# Study guide: what a LacI/PurR-family regulator asks of a small binder

The target is a DNA-binding transcriptional regulator of the LacI/PurR family, from Victivallis. The binder is an 83-residue miniprotein. Structures and binding outcomes alike are computed here, never measured.

Target sequence: MKRIAGKNDVCREHLLSEIAVGIYRPGERLPAERELGEAYQVSRSTVRNALNELEELGIVERRPPVGTFVTGEALKRIEQLTAQPPRLRALFVMTTGQIDNPFLQRLFLALKNRMPEGVELTVRLSDSCCGIFEEEKPELVYLFGNYPDEELEEAAREVPHLMLLGRRHRNLNFVTCDDYVGGRLMAEAALRAGHRHLALLGPRGTGPDCEFALRAAGVADVCKENGVRLQSHRMSLEESLNLTASTFLALDNFLRGDPELSMILALSDRHAISVMDCCRRRHLAVPGDISVIGCDDQCFVESIRPPLTTIRCSAEEIGERLAAFAQMILDGGSGSRIVLREALTPFLVERKSVRILPIVE
Starting design: MSEQEEILEKVLRFVRYVAEKSGSVRIELRRRKEFDEEITITIYSHPSDSGFRLVVRDDDGNPIFRGVDGDDSLRVVIDFLAR

Predicted starting complex, target first:
Amino acid sequence: MKRIAGKNDVCREHLLSEIAVGIYRPGERLPAERELGEAYQVSRSTVRNALNELEELGIVERRPPVGTFVTGEALKRIEQLTAQPPRLRALFVMTTGQIDNPFLQRLFLALKNRMPEGVELTVRLSDSCCGIFEEEKPELVYLFGNYPDEELEEAAREVPHLMLLGRRHRNLNFVTCDDYVGGRLMAEAALRAGHRHLALLGPRGTGPDCEFALRAAGVADVCKENGVRLQSHRMSLEESLNLTASTFLALDNFLRGDPELSMILALSDRHAISVMDCCRRRHLAVPGDISVIGCDDQCFVESIRPPLTTIRCSAEEIGERLAAFAQMILDGGSGSRIVLREALTPFLVERKSVRILPIVE
Amino acid sequence: MSEQEEILEKVLRFVRYVAEKSGSVRIELRRRKEFDEEITITIYSHPSDSGFRLVVRDDDGNPIFRGVDGDDSLRVVIDFLAR
């Protein structure tokens, strides 16, 4: 167990940490001793002693009567004190709309907990994936989001190491879920449970390589291989903005197209939840009248009623691969060419949204 | 509640989630202001306390606001996000 640090050690460690991560940059003035004492919940004399220690180390410099400043050598001297492995600057880029995505949060936590020492990891919230790295020169960028190939290729020219999350690419590194296999698993689970009157619901997505297109292809192929007719509705962006109304319309159309409809395969949990809500409002029992399978295993779908059968890709395994990628860069040195292109196999999480029907021989 | 307040609340929940389970975290938000100026908002959670540090910087990297966890500082950051 680590020794419990004294108050001087705690204050000094806070200051060192905040300087190291750029809260206070070389040349900047630190807050007054009173303000630091309030921020760190220590006395002014404790702050003064910590600042004296940092000044002796050449990390800060007093300039009476103006204040105390971070020196130009601060970061170098902090590195010398810590004896850390070579520094690697990494950005994890996501859009502002993704910050509360539970899957992405678990993935980031898994990555951070497994990240090698000496890697400085910062989250960047940006709706653009290119033209945003010039002032901060990261060696490694983890990029989550569906961007056009041209923008991804431009981003790849801007940084030494780019890693795509949740997306395949023929020439760029990626770690993603195998969404085609995910689609096959959904349809296979429906058929194993005895359903032969199926519909597929989900967004169109951004192209043939997006997760929704791949999932839909997997579902369609299983249905074709088994001689099962599949109704399908792929929602436009406008329909997705009006999800509840669009789901009602799709459900009504599916039932008109096949009065024996018994299973809806939703390309995401969000769409699955919408179907279940629409069924409830139509007095259709899930799973009694309509079974539902979702995809992603996010949005806490084990807590809804009934708990949702869905497809899961391990955020933890993805995070492990991302941390291993950073380690490969550290081991190979800057400028090393590292290739990692992996689609992880998802799996079915059986819950209570699927009714098992009698199989007719 | 404004769109900017909602975004900041989501960001702060994420910061607390990571800090509780993994230690310090640094998040940067970039915001392009009127007249094509860019500001950067940095939020840093320290592993040994319950709060966070806020810095707003201009295009040149100069700090134009510093704050800690608290309603007054969060209001200032929301105003920067809304510009």
């Amino acid at each position: 167990m680590k020794r419990i640090a004294g108050k001087n050690d705690v204050c000094r460690e806070h200051l060192l940490s905040e300087i190291a991560v750029g809260i206070y940059r070389p040349g900047e003035r630190l807050p007054a001793e009173r303000e630091l004492g309030e921020a760190y919940q220590v006395s002014r004399s404790t702050v003064r002693n910590a600042l004296n220690e940092l000044e002796e180390l050449g990390i800060v410099e007093r300039r009476p009567p103006v204040g105390t400043f971070v020196t130009g050598e601060a970061l170098k001297r902090i590195e010398q004190l810590t004896a850390q492995p070579p520094r690697l600057r990494a950005l994890f880029v996501m859009t502002t709309g993704q910050i509360d995505n539970p899957f992405l949060q678990r993935l980031f936590l898994a990555l951070k907990n497994r990240m090698p020492e000496g890697v400085e990891l910062t989250v960047r919230l940006s709706d653009s994936c290119c033209g945003i790295f010039e002032e901060e020169k990261p060696e490694l960028v983890y990029l989550f989001g569906n961007y056009p190939d041209e923008e991804l290729e431009e981003a790849a020219r801007e940084v030494p190491h780019l890693m795509l999350l949740g997306r395949r690419h023929r020439n760029l590194n990626f770690v993603t879920c195998d969404d085609y296999v995910g689609g096959r698993l959904m349809a296979e689970a429906a058929l194993r449970a005895g359903h032969r009157h199926l519909a597929l619901l989900g967004p169109r997505g951004t192209g043939p390589d997006c997760e929704f297109a791949l999932r839909a292809a997997g579902v369609a192929d299983v249905c074709k291989e088994n001689g099962v007719r599949l109704q399908s509705h792929r929602m436009s962006l406008e329909e997705s903005l009006n999800l509840t109304a669009s789901t009602f319309l799709a459900l009504d159309n599916f039932l008109r197209g096949d009065p024996e409809l018994s299973m809806i395969l939703a390309l995401s949990d969000r769409h699955a939840i919408s179907v279940m809500d629409c069924c409830r409002r139509r007095h259709l029992a899930v799973p009694g009248d309509i079974s539902v399978i979702g995809c992603d295993d996010q949005c806490f779908v084990e807590s809804i009623r009934p708990p949702l059968t869905t497809i899961r890709c391990s955020a933890e395994e993805i995070g492990e691969r991302l941390a291993a990628f950073a380690q490969m860069i550290l081991d190979g040195g800057s400028g090393s060419r590292i290739v990692l292109r992996e689609a992880l196999t998802p799996f079915l999480v059986e819950r209570k949204s699927v009714r098992i029907l009698p199989i007719v021989e | 509640m404004s769109e900017q307040e909602e975004i900041l609340e989501k960001v702060l929940r994420f910061v607390r989630y990571v800090a509780e389970k993994s230690g310090s975290v640094r998040i940067e938000l970039r915001r392009r202001k009127e007249f094509d100026e860019e500001i950067t908002i940095t939020i840093y959670s320290h592993p040994s306390d319950s709060g966070f540090r806020l810095v707003v910087r201009d295009d040149d990297g100069n700090p134009i606001f510093r704050g800690v966890d608290g309603d007054d500082s969060l209001r200032v950051v929301i105003d920067f996000l809304a510009r």

The target's site mixes nonpolar residues (I23, I99, F108, L109, V123, L125) with acids (E18, E28, D100, E120, E135, E136) and bases (R25, K112, R124). The binder's helix 1 lies against the target's I99–K112 region, its strand 1 runs beside the target's E120–L125 strand, and its strands 2 to 4 cover the target's H14–E28 region. Each variant below is compared with the working design, the best so far.

1. Q: The starting design takes L29→F (strand 1) + V55→N (strand 3). Does predicted binding improve?
A: No, predicted affinity decreases greatly, and the working design stays as it is. L29 touches the target's L125 and V55 touches its I23, but the variant gets no reliable predicted placement. Polar asparagine probably suits I23 poorly, though the two effects cannot be separated.

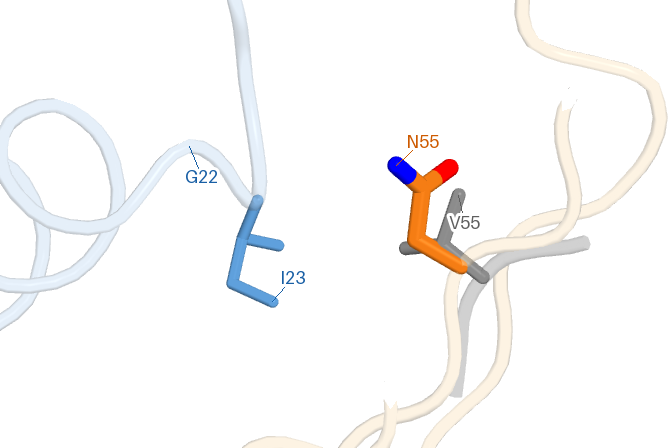
V55→N, with the variant laid onto the earlier design's pose, near the target's G22 and I23 (old side chain gray, new one orange, target residues blue). Each close-up shows one of several predicted models, with close polar atoms joined by dashes; the discussion ignores those that don't recur across predictions.

2. Q: Now I7→L (helix 1) + V55→I (strand 3). Better or worse?
A: The variant is more likely to bind, by the model, and both substitutions are carried forward. L7 now touches the target's T96, where I7 had no steady partner, and I55 keeps V55's contact with I23. Isoleucine's extra nonpolar bulk may help there, even though S22 and R66 each lose a hydrogen bond.

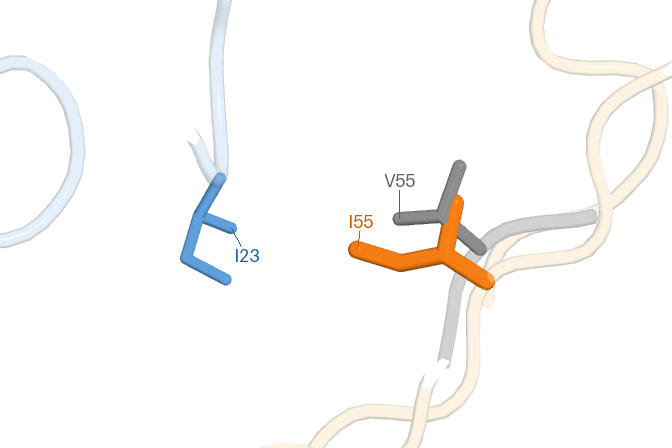
V55→I beside the target's I23.

3. Q: What follows from S22→H (loop) + R53→D (strand 3)?
A: This variant ranks far lower, so neither substitution is kept. In the working design S22 hydrogen-bonds to the target's K112 and N113, while R53 forms a salt bridge with its E18. No dependable pose emerges for the variant. A likely factor is that D53 would set a negative charge near the negative E18.

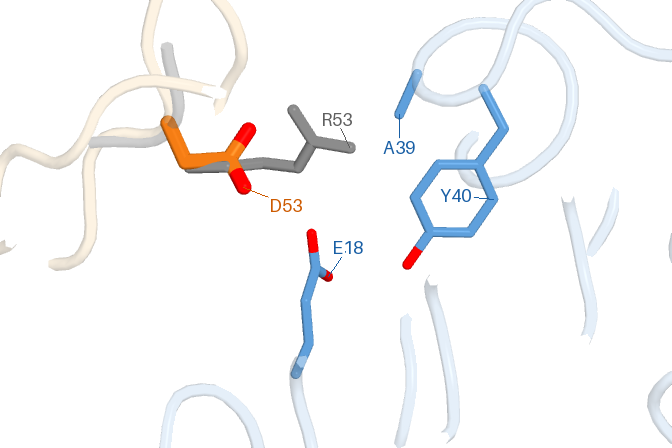
R53→D, with the variant laid onto the earlier design's pose, near the target's E18, A39 and Y40.

4. Q: K21→E (helix 1) + E28→R (strand 1) reverses two charges. How does it fare?
A: It is far inferior by the score, and the working design stands. E21 still touches the target's L109. R28 keeps its backbone pairing with V123 and L125 and gains salt bridges with E135 and E136, but gives up the one E28 had with R124. The binder also shifts, and R26 loses two hydrogen bonds. Losing the attraction to R124 may be part of the cost.

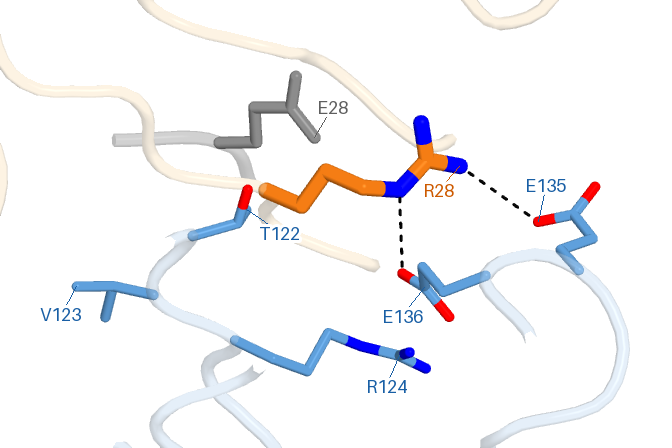
E28→R, with the old binder laid onto the new pose, near the target's T122, V123, R124, E135 and E136.

5. Q: R26→L (strand 1) + R57→Q (strand 3) removes two positive charges. What is the effect?
A: Predicted affinity is much lower, and both arginines stay. R26 forms a salt bridge with the target's E120 and hydrogen-bonds to T122 and the backbone of V21; R57 forms a salt bridge with the target's E28. The model finds no convincing pose for the variant. Neither leucine nor glutamine carries the charge these acids attract, which plausibly hurts.

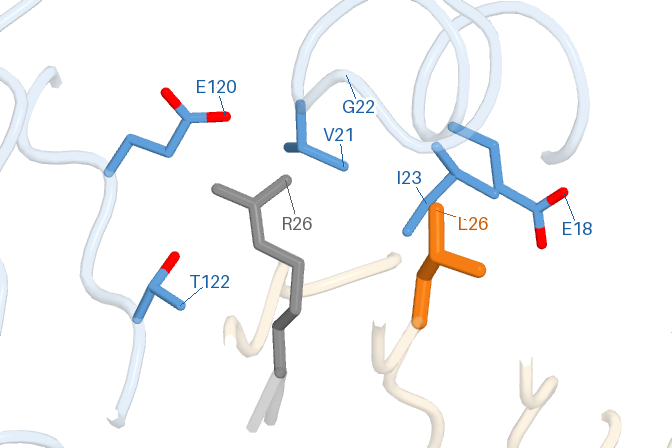
R26→L, with the variant laid onto the earlier design's pose, near the target's E18, V21, G22, I23, E120 and T122.

6. Q: Can F14→A (helix 1) + E28→Q (strand 1) be tolerated?
A: The variant is much less likely to bind, by the model, and is dropped. F14 lies against the target's I99, Q105, F108 and V123, and E28 holds a salt bridge with R124. The variant's placement is too uncertain to read. Alanine offers little nonpolar surface and glutamine has no charge, so either loss could contribute.

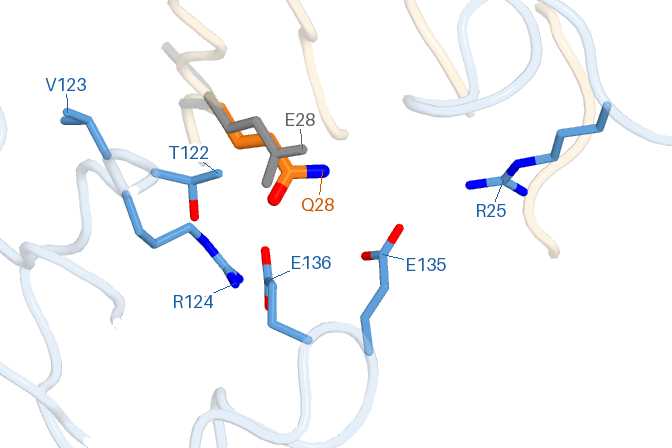
E28→Q near the target's R25, T122, V123, R124, E135 and E136.

7. Q: I55→Y (strand 3) + R66→F (strand 4) brings in two aromatic rings. Is that an advantage?
A: It is not: predicted affinity decreases sharply, and I55 and R66 remain. I55 touches the target's I23; R66 touches its Y24 and forms a salt bridge with its E28. The variant yields no pose worth trusting. Phenylalanine cannot replace that charge pairing, a probable but unproven reason.

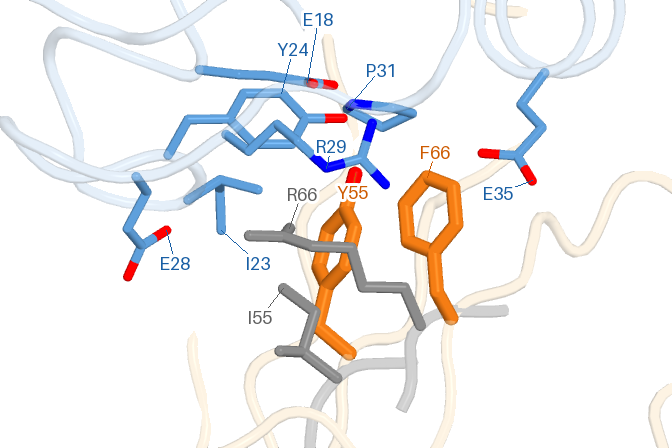
R66→F and I55→Y, with the variant laid onto the earlier design's pose, near the target's E18, I23, Y24, E28, R29, P31 and E35.

8. Q: K21→R (helix 1) + R30→K (strand 1) trades one basic residue for another at each position. Does the ranking move?
A: Yes, the variant ranks higher, and both substitutions join the working design. R21 still touches the target's L109, and K30 still forms a salt bridge with E135 despite the nearby positive R124. Elsewhere, S22 gains a hydrogen bond to K112 while R26 loses one to T122. These contacts do not clearly explain the gain.

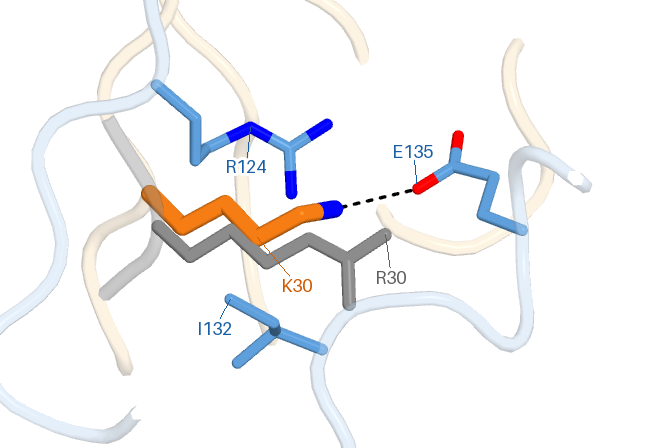
R30→K near the target's R124, I132 and E135.

9. Q: E28→R (strand 1) comes with D49→R (loop). Is the result superior or inferior?
A: It is inferior by the score, so the working design is unchanged. Residue 49 has no steady target contact before or after. R28 gains a salt bridge with the target's E136 but now sits near the equally positive R124, and K30 loses its salt bridge with E135. Repulsion from R124 may account for some of the drop.

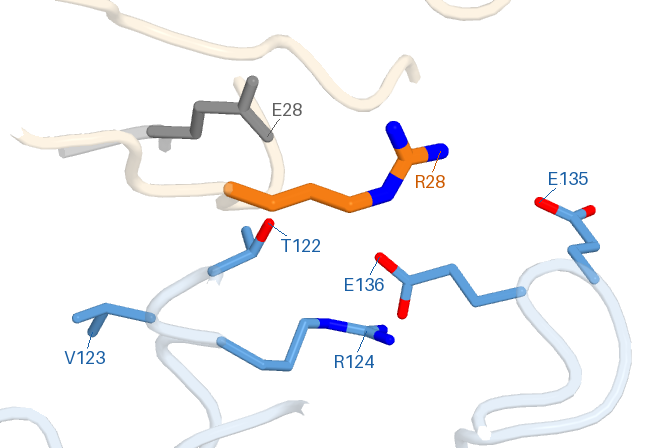
E28→R, with the old binder laid onto the new pose, near the target's T122, V123, R124, E135 and E136.

10. Q: How does E28→R (strand 1) fare beside S22→A (loop)?
A: Predicted affinity is lower, and neither substitution is adopted. A22 touches the target's L109 and K112 but loses S22's hydrogen bonds to K112 and N113. R28 again swaps the salt bridge with R124 for ones with E135 and E136, and the pose shifts. Alanine's inability to hydrogen-bond through its side chain may add to the cost.

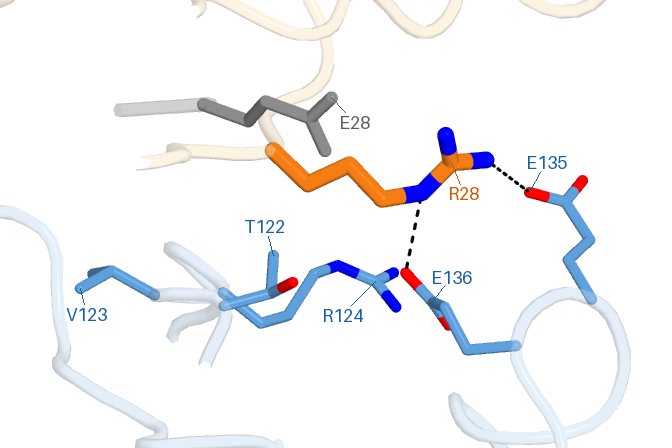
E28→R near the target's T122, V123, R124, E135 and E136.

11. Q: Is S24→E (loop) + I27→V (strand 1) a mild change?
A: Not by the model, which makes the variant far less likely to bind; S24 and I27 stay. Yet E24 keeps the backbone hydrogen bond to the target's K112, and V27 still touches V123. The only listed loss is R66's contact with Y24. Such small differences do not explain so large a drop.

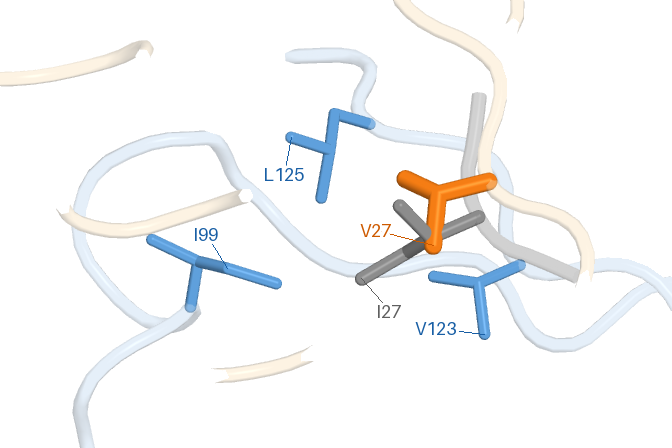
I27→V near the target's I99, V123 and L125.

12. Q: What if S24→E (loop) is joined by L29→S (strand 1)?
A: The variant ranks much lower, and the working design holds. S24 offers a backbone hydrogen bond to the target's K112, and L29 touches L125. Neither contact can be confirmed in the variant, whose pose is unreliable. Serine is small and polar, so it probably serves L125 less well than leucine.

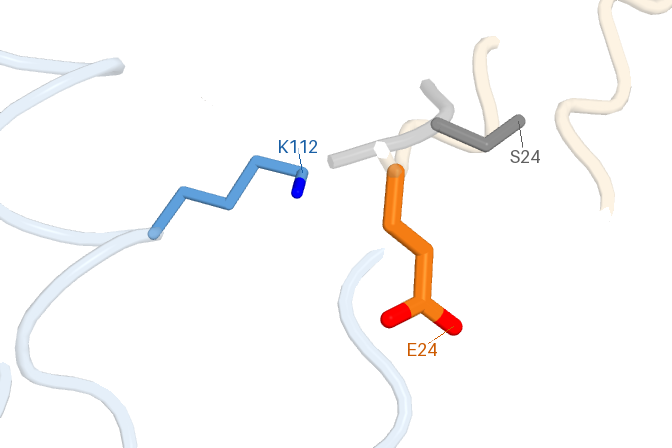
S24→E near the target's K112.

13. Q: F14→Y (helix 1) + I27→H (strand 1) adds polarity at two positions. Does it help?
A: No, predicted affinity falls steeply, and both substitutions are rejected. F14 lies against the target's I99, Q105 and F108, and I27 against V123. The model cannot place the variant with confidence. Added polarity at these largely nonpolar contacts is a reasonable suspect.

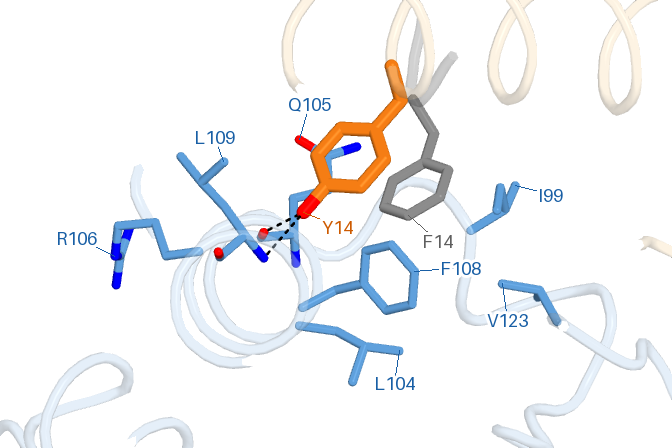
F14→Y near the target's I99, L104, Q105, R106, F108, L109 and V123.

The overall best is therefore the working design after K21→R + R30→K, which also carries I7→L + V55→I. It ranks far higher than the starting design, by the model.

Final design: MSEQEELLEKVLRFVRYVAERSGSVRIELKRRKEFDEEITITIYSHPSDSGFRLIVRDDDGNPIFRGVDGDDSLRVVIDFLAR

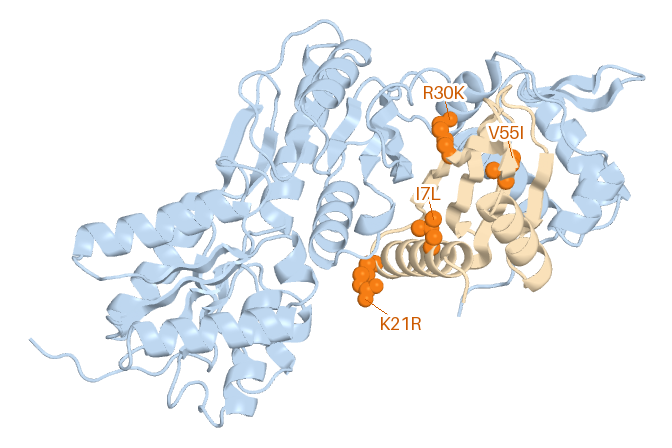
The whole final complex, with the target pale blue, the binder pale orange and the side chains that differ from the start shown as orange spheres.

What does this target want from a binder? Every variant pairs two substitutions, so these lessons are what the predictions favor, not proven single effects. On helix 1, they favor a phenylalanine at 14 against I99, Q105 and F108; alanine and tyrosine both appear in much weaker variants. On strand 1, they favor nonpolar I27 and L29 facing V123 and L125, and an acid at 28 facing R124. Arginine at 28 ranks lower in all three of its pairings, despite new salt bridges. Arginines at 26, 53, 57 and 66 suit the target's acids E120, E18 and E28, and a basic residue at 30 suits E135. Position 55 seems to want a modest nonpolar side chain against I23, with isoleucine preferred to asparagine or tyrosine. Serines at 22 and 24 are best left alone, though the contacts do not show why glutamate at 24 fares badly. Above all, avoid removing or reversing charges that already face an opposite charge, and avoid placing polar groups against the nonpolar patches.